# Side-chain swaps in a nanobody against a DUF2794 protein

A tyrosine sits between an aspartate and a serine on one strand of the target, a DUF2794 domain-containing protein from Alphaproteobacteria. That strand, a nearby helix and a loop make up the site.

Target sequence: MQLIKSKAINYNDKDKVFFSKKELQIILQLYSKQVSCGTCRDYSIDNIKKKAVFSFFKSTFDKPLFQIEKKKDAKNILSFQFNLTYKQKIIETNVSITKILRRLDKRFEFFNKNKKG

Starting nanobody: QVQLQESGGGTVQPGGSLKLSCSAAPETFSKLEVMGWFRQAPGQEREFVAGIFRIGDIPYYADSVKGRFTISRDNAMNAVYLQMNSVKAEDTAVYYCAAQPLGSGRFGFSRVAYWGQGTQVTVSS

Backbone model:
């Protein structure tokens, strides 16, 4: 009799990553600022099995201008890290969403100053 | 055809309060992912005021109204409300309810699928 050992059923609910309500509120507040000044017109929120992604869109543009990724920290599985992405390239990584958002806010300020030229 | 019914507009004194509502039929309301308000003053483009995200009832606001306006969602009444406090002359505008259905994965001004007809808010002494 040949026994084929099935892999243990790993329920991935513990591996799912979501932005918290507080995180979403501060992200959406920054988004709303960019809507008000015309820099952004759309956003998306995606929960892919191991990370959460908030995407900022300039208009009907198919690719996001900026993205914030939240995923578990590879060095400490009890904590999270955040990536800031500009046009699909990671430009900042930090365990503090506040530092990521401060960086993003400065990137928007620079972007907004130069969109007139 | 989605019909958004706005109400609550009118004239209010500076520093006063006004509450706007936006409702839809129950079967329509249950399919909306984001609802909110834009406003348009004479000679200006329509600008974002406030929105509320269905999951978690998460509100977000334009800087010009944060701390003065509160958006809320009432699923029993199939409605979204904009409580306007400490109103200013610059709040004078036609206020439009805006809504976007489930399913697109993207939300925002360019994805607004349904607009109300607008309700006038006038701040005057």
């Amino acid at each position: 009799m040949q026994l084929i050992k099935s892999k243990a059923i790993n329920y991935n609910d513990k591996d799912k990553v979501f932005f918290s309500k507080k995180e979403l509120q501060i992200i959406l507040q920054l988004y709303s600022k960019q809507v008000s000044c015309g820099t952004c017109r759309d956003y998306s929120i995606d929960n892919i099995k191991k990370k959460a992604v908030f995407s900022f869109f300039k208009s009907t543009f198919d690719k996001p201008l900026f993205q914030i990724e939240k995923k578990k920290d590879a060095k400490n599985i009890l904590s999270f890290q955040f990536n800031l992405t500009y046009k699909q390239k990671i430009i900042e990584t930090n365990v503090s969403i506040t530092k990521i958002l401060r960086r993003l806010d400065k990137r928007f300020e620079f972007f907004n100053k130069n969109k007139k030229g | 055809q989605v019909q958004l019914q706005e109400s609550g507009g009118g004239t209010v004194q500076p520093g006063g309060s006004l509450k706007l509502s936006c409702s839809a039929a129950p079967e329509t309301f249950s399919k909306l992912e984001v609802m909110g308000w834009f406003r348009q003053a004479p000679g200006q483009e329509r600008e974002f005021v406030a929105g509320i995200f269905r999951i978690g009832d998460i509100p977000y606001y334009a800087d010009s109204v944060k701390g003065r306006f509160t958006i809320s969602r009432d699923n029993a009444m199939n409605a979204v409300y904009l409580q306007m406090n400490s109103v200013k002359a610059e709040d004078t505008a036609v206020y439009y309810c805006a809504a976007q259905p489930l399913g697109s994965g993207r939300f925002g001004f360019s994805r607004v699928a349904y607009w109300g007809q607008g309700t006038q808010v006038t701040v005057s002494s």

All structures and binding effects here come from a model, with nothing measured. Numbering is sequential along each chain rather than by an antibody scheme. Every swap is in the binder, and each round is compared with the working design, the best so far.

## Round 1: p.Gly105Trp and p.Ser110Ala

In CDR3, Gly105 grazes target Tyr43, Ser44 and Ile45, while Ser110 hydrogen-bonds to target Asp42 through both backbone and side chain. The variant is a poorer predicted binder and is dropped. The model cannot place it reliably. Tryptophan's bulk or the missing hydroxyl could be responsible.

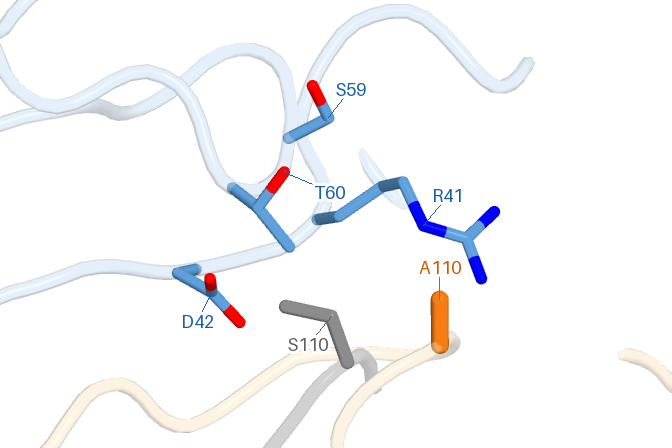
The p.Ser110Ala swap, overlaid on the earlier pose near Arg41, Asp42, Ser59 and Thr60, with the old side chain gray, the new one orange and target residues blue. Each close-up shows one of several predicted models, with close polar atoms joined by dashes; the description keeps to bonds found in a majority of the models.

## Round 2: p.Ser110Lys

Lysine replaces the serine that bonds to target Asp42. The swap is expected to reduce affinity, so the starting design stays. No dependable pose emerges. Although lysine complements aspartate in charge, it is probably too long to reproduce a short hydroxyl bond.

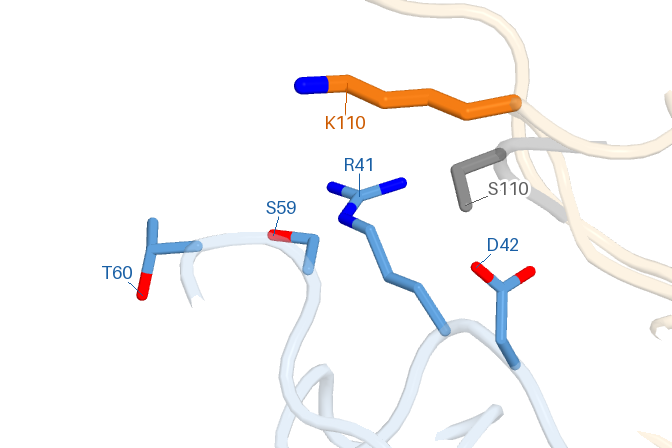
The p.Ser110Lys swap beside target Arg41, Asp42, Ser59 and Thr60.

## Round 3: p.Ser110Thr and p.Arg111Lys

Ser110 changes together with Arg111, which only brushes target Asp42. The pair is predicted to stabilize the complex and enters the working design. Thr110 keeps the bonds to Asp42, Lys111 remains peripheral, and binder Arg106 gains a salt bridge to Asp42. Threonine's methyl may steady the loop, but this round cannot separate the two swaps.

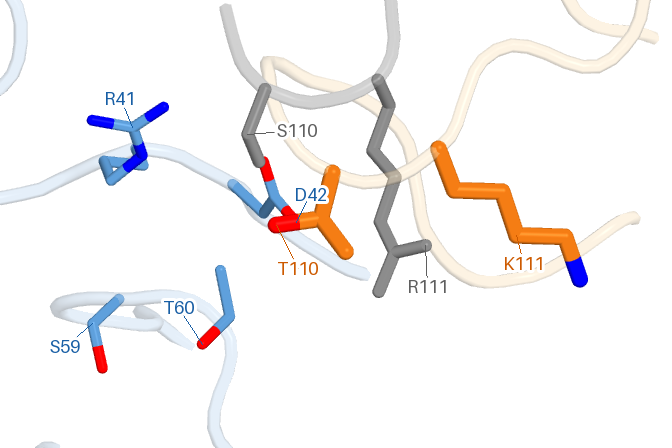
The p.Ser110Thr and p.Arg111Lys swaps near target Arg41, Asp42, Ser59 and Thr60.

## Round 4: p.Val34Leu and p.Phe53Asp

Val34 in CDR1 lightly touches target Tyr43, and Phe53 in CDR2 rests against target Leu28 and Tyr43. By the model, the variant is much less likely to bind, and it is discarded. Its placement is uncertain. Putting a carboxylate against a hydrophobic patch is a plausible cause, though the larger Leu34 may contribute.

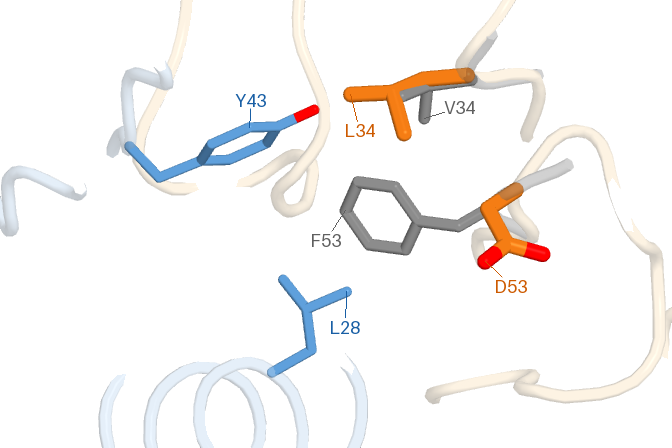
The p.Phe53Asp and p.Val34Leu swaps, overlaid on the earlier pose by target Leu28 and Tyr43.

## Round 5: p.Ile58Val and p.Phe107Tyr

Ile58 in CDR2 leans on target Gln25. Phe107 in CDR3 lies against target Tyr43 and pairs with it backbone to backbone. Predicted affinity is essentially unchanged, and neither swap is kept. Val58 contacts target Leu24, Gln25 and Leu28, while Tyr107 preserves the Tyr43 contacts. Binder Thr110 gains a hydrogen bond to target Thr60, and binder Phe109 loses target Val35. Both swaps are conservative, and the small changes may offset each other.

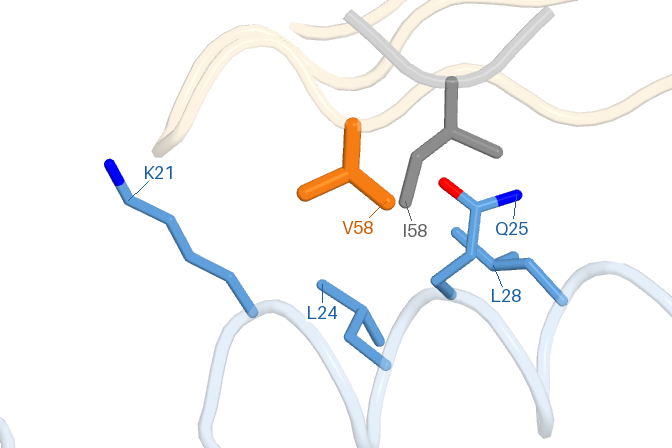
The p.Ile58Val swap near target Lys21, Leu24, Gln25 and Leu28.

## Round 6: p.Gly108Glu

Gly108 in CDR3 skims target Arg41 and Asp42. This swap is predicted to destabilize the complex severely and is rejected. The model finds no convincing arrangement. With the binder backbone bonded to the target strand on either side, there may be no room for a side chain, and an acid could also repel Asp42.

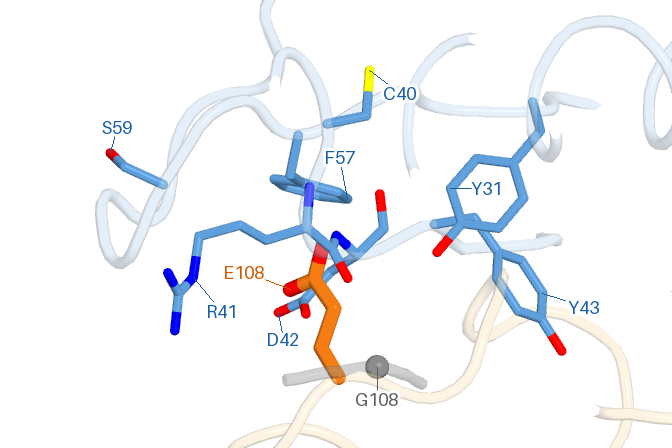
The p.Gly108Glu swap, overlaid on the earlier pose among target Tyr31, Arg41, Asp42, Tyr43 and Phe57.

## Round 7: p.Thr110Arg

Thr110 hydrogen-bonds to target Asp42 through its backbone and hydroxyl. The arginine variant is inferior by the score, so threonine remains. As with lysine, the pose is unresolved, suggesting that a long cation cannot stand in for a compact hydrogen-bond donor here.

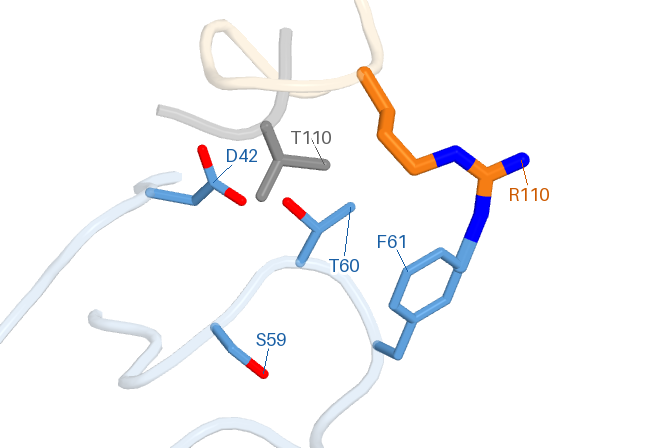
The p.Thr110Arg swap near target Asp42, Ser59, Thr60 and Phe61.

## Round 8: p.Phe109Glu

Phe109 in CDR3 lies against target Val35 and Arg41, and its backbone bonds to Arg41 and Asp42. Glutamate is expected to reduce affinity and is not retained. Glu109 holds no lasting contact with the target, even with the oppositely charged Arg41. The ring probably supplies a broad packing surface that a flexible acid cannot.

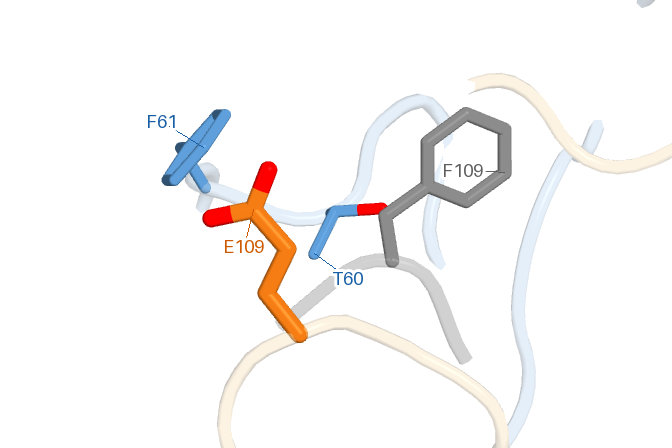
The p.Phe109Glu swap near target Thr60 and Phe61, with the old binder overlaid on the new pose.

## Round 9: p.Phe109Tyr

This swap adds a hydroxyl to the ring that meets target Val35 and Arg41. The result is a better predicted binder and becomes the working design. Tyr109 preserves the packing and backbone bonds, and binder Glu45 gains a salt bridge to target Arg41. The hydroxyl shows no bond of its own to the target, so the benefit may be indirect.

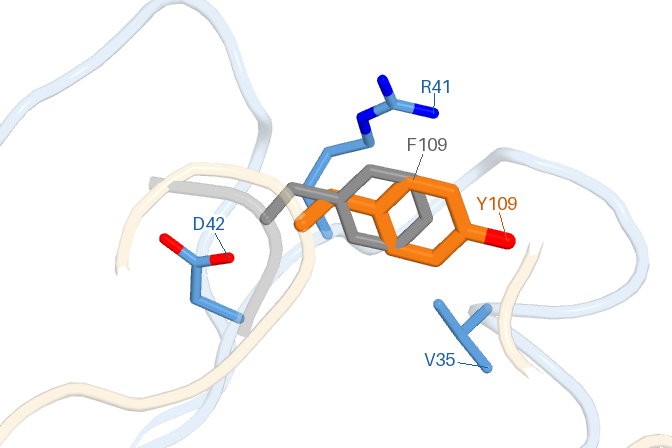
The p.Phe109Tyr swap against target Val35, Arg41 and Asp42.

## Round 10: p.Thr110Ser

Thr110, which now contacts target Ser59 as well as bonding to and touching Asp42, reverts to serine. The reversion is predicted to destabilize the complex and is dropped. Ser110 has no persistent target contact, and the pose shifts. Binder Phe53 moves from target Leu24 and Ile45 to Leu28 and Tyr43, binder Tyr60 gains target Ser32, and binder Ile58 leaves target Lys21. Serine makes the Asp42 bonds in the starting design, so threonine's methyl probably helps hold them in place.

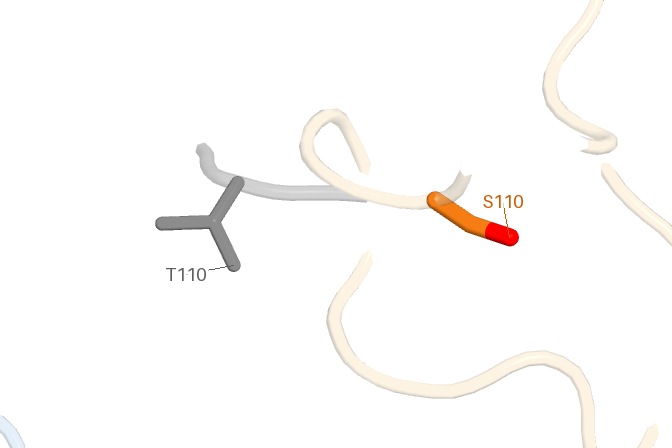
The p.Thr110Ser swap, with the old binder overlaid on the new pose and no target residue close enough to draw.

## Round 11: p.Glu33Leu and p.Pro59Thr

Glu33 in CDR1 has no regular target partner, and Pro59 in CDR2 just reaches target Gln29. Together the swaps are expected to enhance affinity greatly, and both join the working design.

Leu33 lightly touches target Leu28, Tyr43 and Ile45, while Thr59 makes no sustained contact. The pose shifts, with binder Phe53 trading target Leu24 and Ile45 for Leu28, Tyr31 and Tyr43, and binder Ile58 leaving target Lys21. Round 10 shows a similar move, so the shift alone does not explain the gain. Removing a charge near hydrophobic residues may help, as may freeing CDR2 from proline, but neither swap is tested alone.

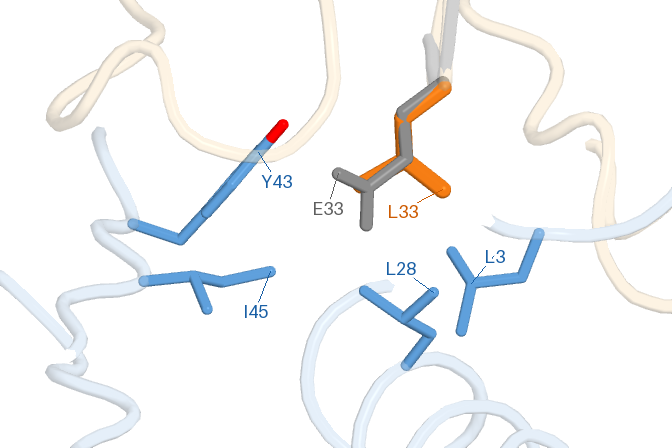
The p.Glu33Leu swap near target Leu28, Tyr43 and Ile45, with the old binder overlaid on the new pose.

## Round 12: p.Leu102Val and p.Gly108Arg

In CDR3, Leu102 brushes target Leu24 and Ile45, and Gly108 skims target Arg41 and Asp42. The variant is far inferior by the score and is set aside. It has no trustworthy pose. Both charges at position 108 now accompany large predicted losses, which points toward crowding or a need for glycine's flexibility, although Val102 may share the blame.

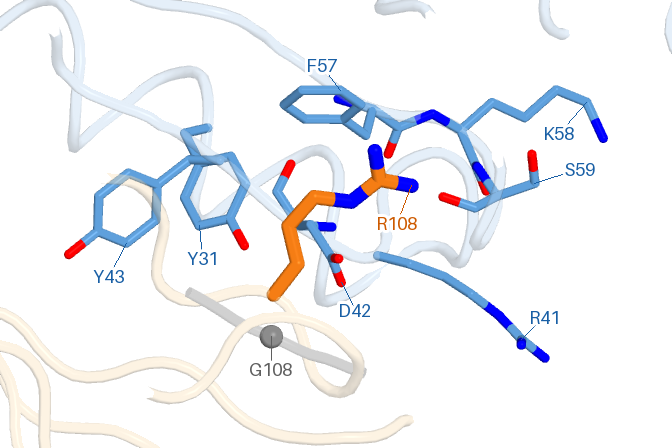
The p.Gly108Arg swap, overlaid on the earlier pose among target Tyr31, Arg41, Asp42, Tyr43 and Phe57.

## Round 13: p.Arg106Pro

Arg106 in CDR3 lies against target Asp42, Ser44 and Phe57, forms a salt bridge with Asp42, and hydrogen-bonds to the target backbone at Ser59 and Phe61. Proline makes a much poorer predicted binder, so arginine stays. Pro106 keeps no stable target contact. Binder Thr110 loses its backbone bond to Asp42, although binder Lys111 gains contact with target Thr60. Proline lacks arginine's reach and charge and may also distort the loop.

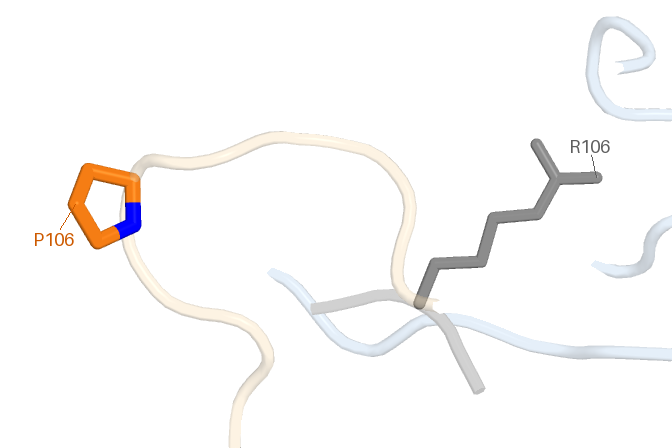
The p.Arg106Pro swap, with the old binder overlaid on the new pose and no target residue near enough to draw.

## Round 14: p.Arg106Val

Valine replaces the arginine linking target Asp42 to the loop at Ser59 and Phe61. Affinity is expected to fall sharply, and the swap is rejected. Val106 only grazes target Tyr43, Ser44 and Thr60. In the binder framework, Phe48 loses target Val35 and Tyr61 loses its backbone bond to target Ser36. Because valine lacks proline's ring constraint, the missing arginine contacts are the likelier common cause.

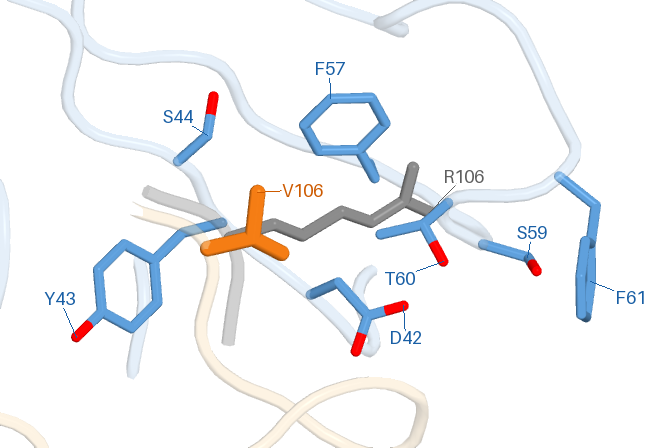
The p.Arg106Val swap among target Asp42, Tyr43, Ser44, Phe57 and Thr60.

## Round 15: p.Ser30Phe and p.Arg106Asn

Ser30 in CDR1 has no consistent target contact, while Arg106 engages target Asp42, Ser44, Phe57 and the adjoining loop. The model rates this variant far less likely to bind, and the working design stands. No reliable complex is predicted. Asparagine can donate hydrogen bonds but is short and neutral, which fits the other losses at 106. The effect of Phe30 is not isolated.

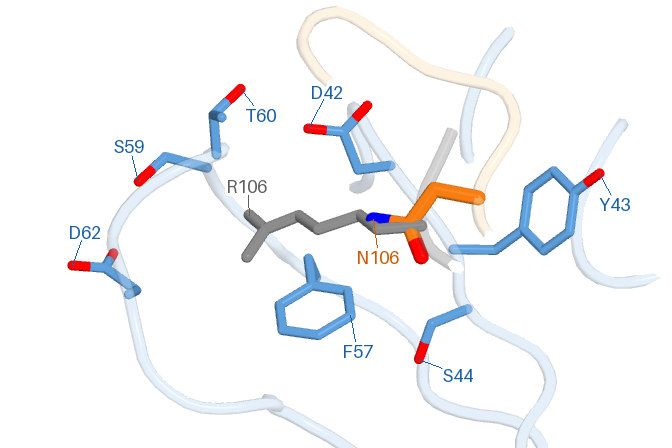
The p.Arg106Asn swap near target Asp42, Ser44, Phe57, Ser59 and Asp62.

## The resulting design

The best design is the one from round 11, carrying p.Glu33Leu, p.Pro59Thr, p.Phe109Tyr, p.Ser110Thr and p.Arg111Lys. It is a far better predicted binder than the start, with a confidently modelled interface.

Final nanobody: QVQLQESGGGTVQPGGSLKLSCSAAPETFSKLLVMGWFRQAPGQEREFVAGIFRIGDITYYADSVKGRFTISRDNAMNAVYLQMNSVKAEDTAVYYCAAQPLGSGRFGYTKVAYWGQGTQVTVSS

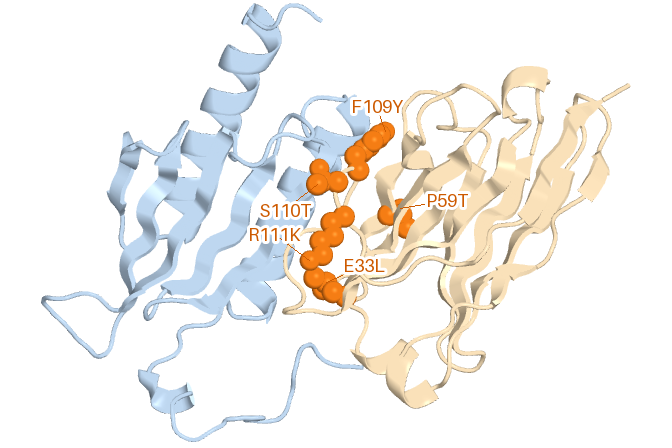
The whole final complex, with the target pale blue, the binder pale orange and side chains that differ from the start as orange spheres.

## What this target wants

The predictions favor a CDR3 that runs along the target strand from Arg41 to Ser44. Binder position 106 wants arginine, which pairs with target Asp42 while reaching the loop backbone. An aromatic at 107 covers target Tyr43, and glycine appears to suit 108. Tyrosine at 109 lies against target Arg41, and threonine at 110 offers Asp42 a compact hydroxyl.

On the target helix, the model favors largely hydrophobic cover. Binder Phe53 meets target Leu28, Tyr31 and the strand's Tyr43, while binder Ile55 and Ile58 span target Leu24, Gln25, Leu28 and Gln29. Binder Tyr60 and Phe48 extend that cover to target Val35. Leu33 and Thr59 in the binder are favored as a pair.

The predictions argue against shortening and neutralizing binder Arg106, or placing charged side chains at 108, long cations at 110 or an acid at 109. An acid at 53 also looks unfavorable, though it is never tested alone. At this site, a nearby opposite charge is not enough to justify a swap, and size and packing appear to matter as well.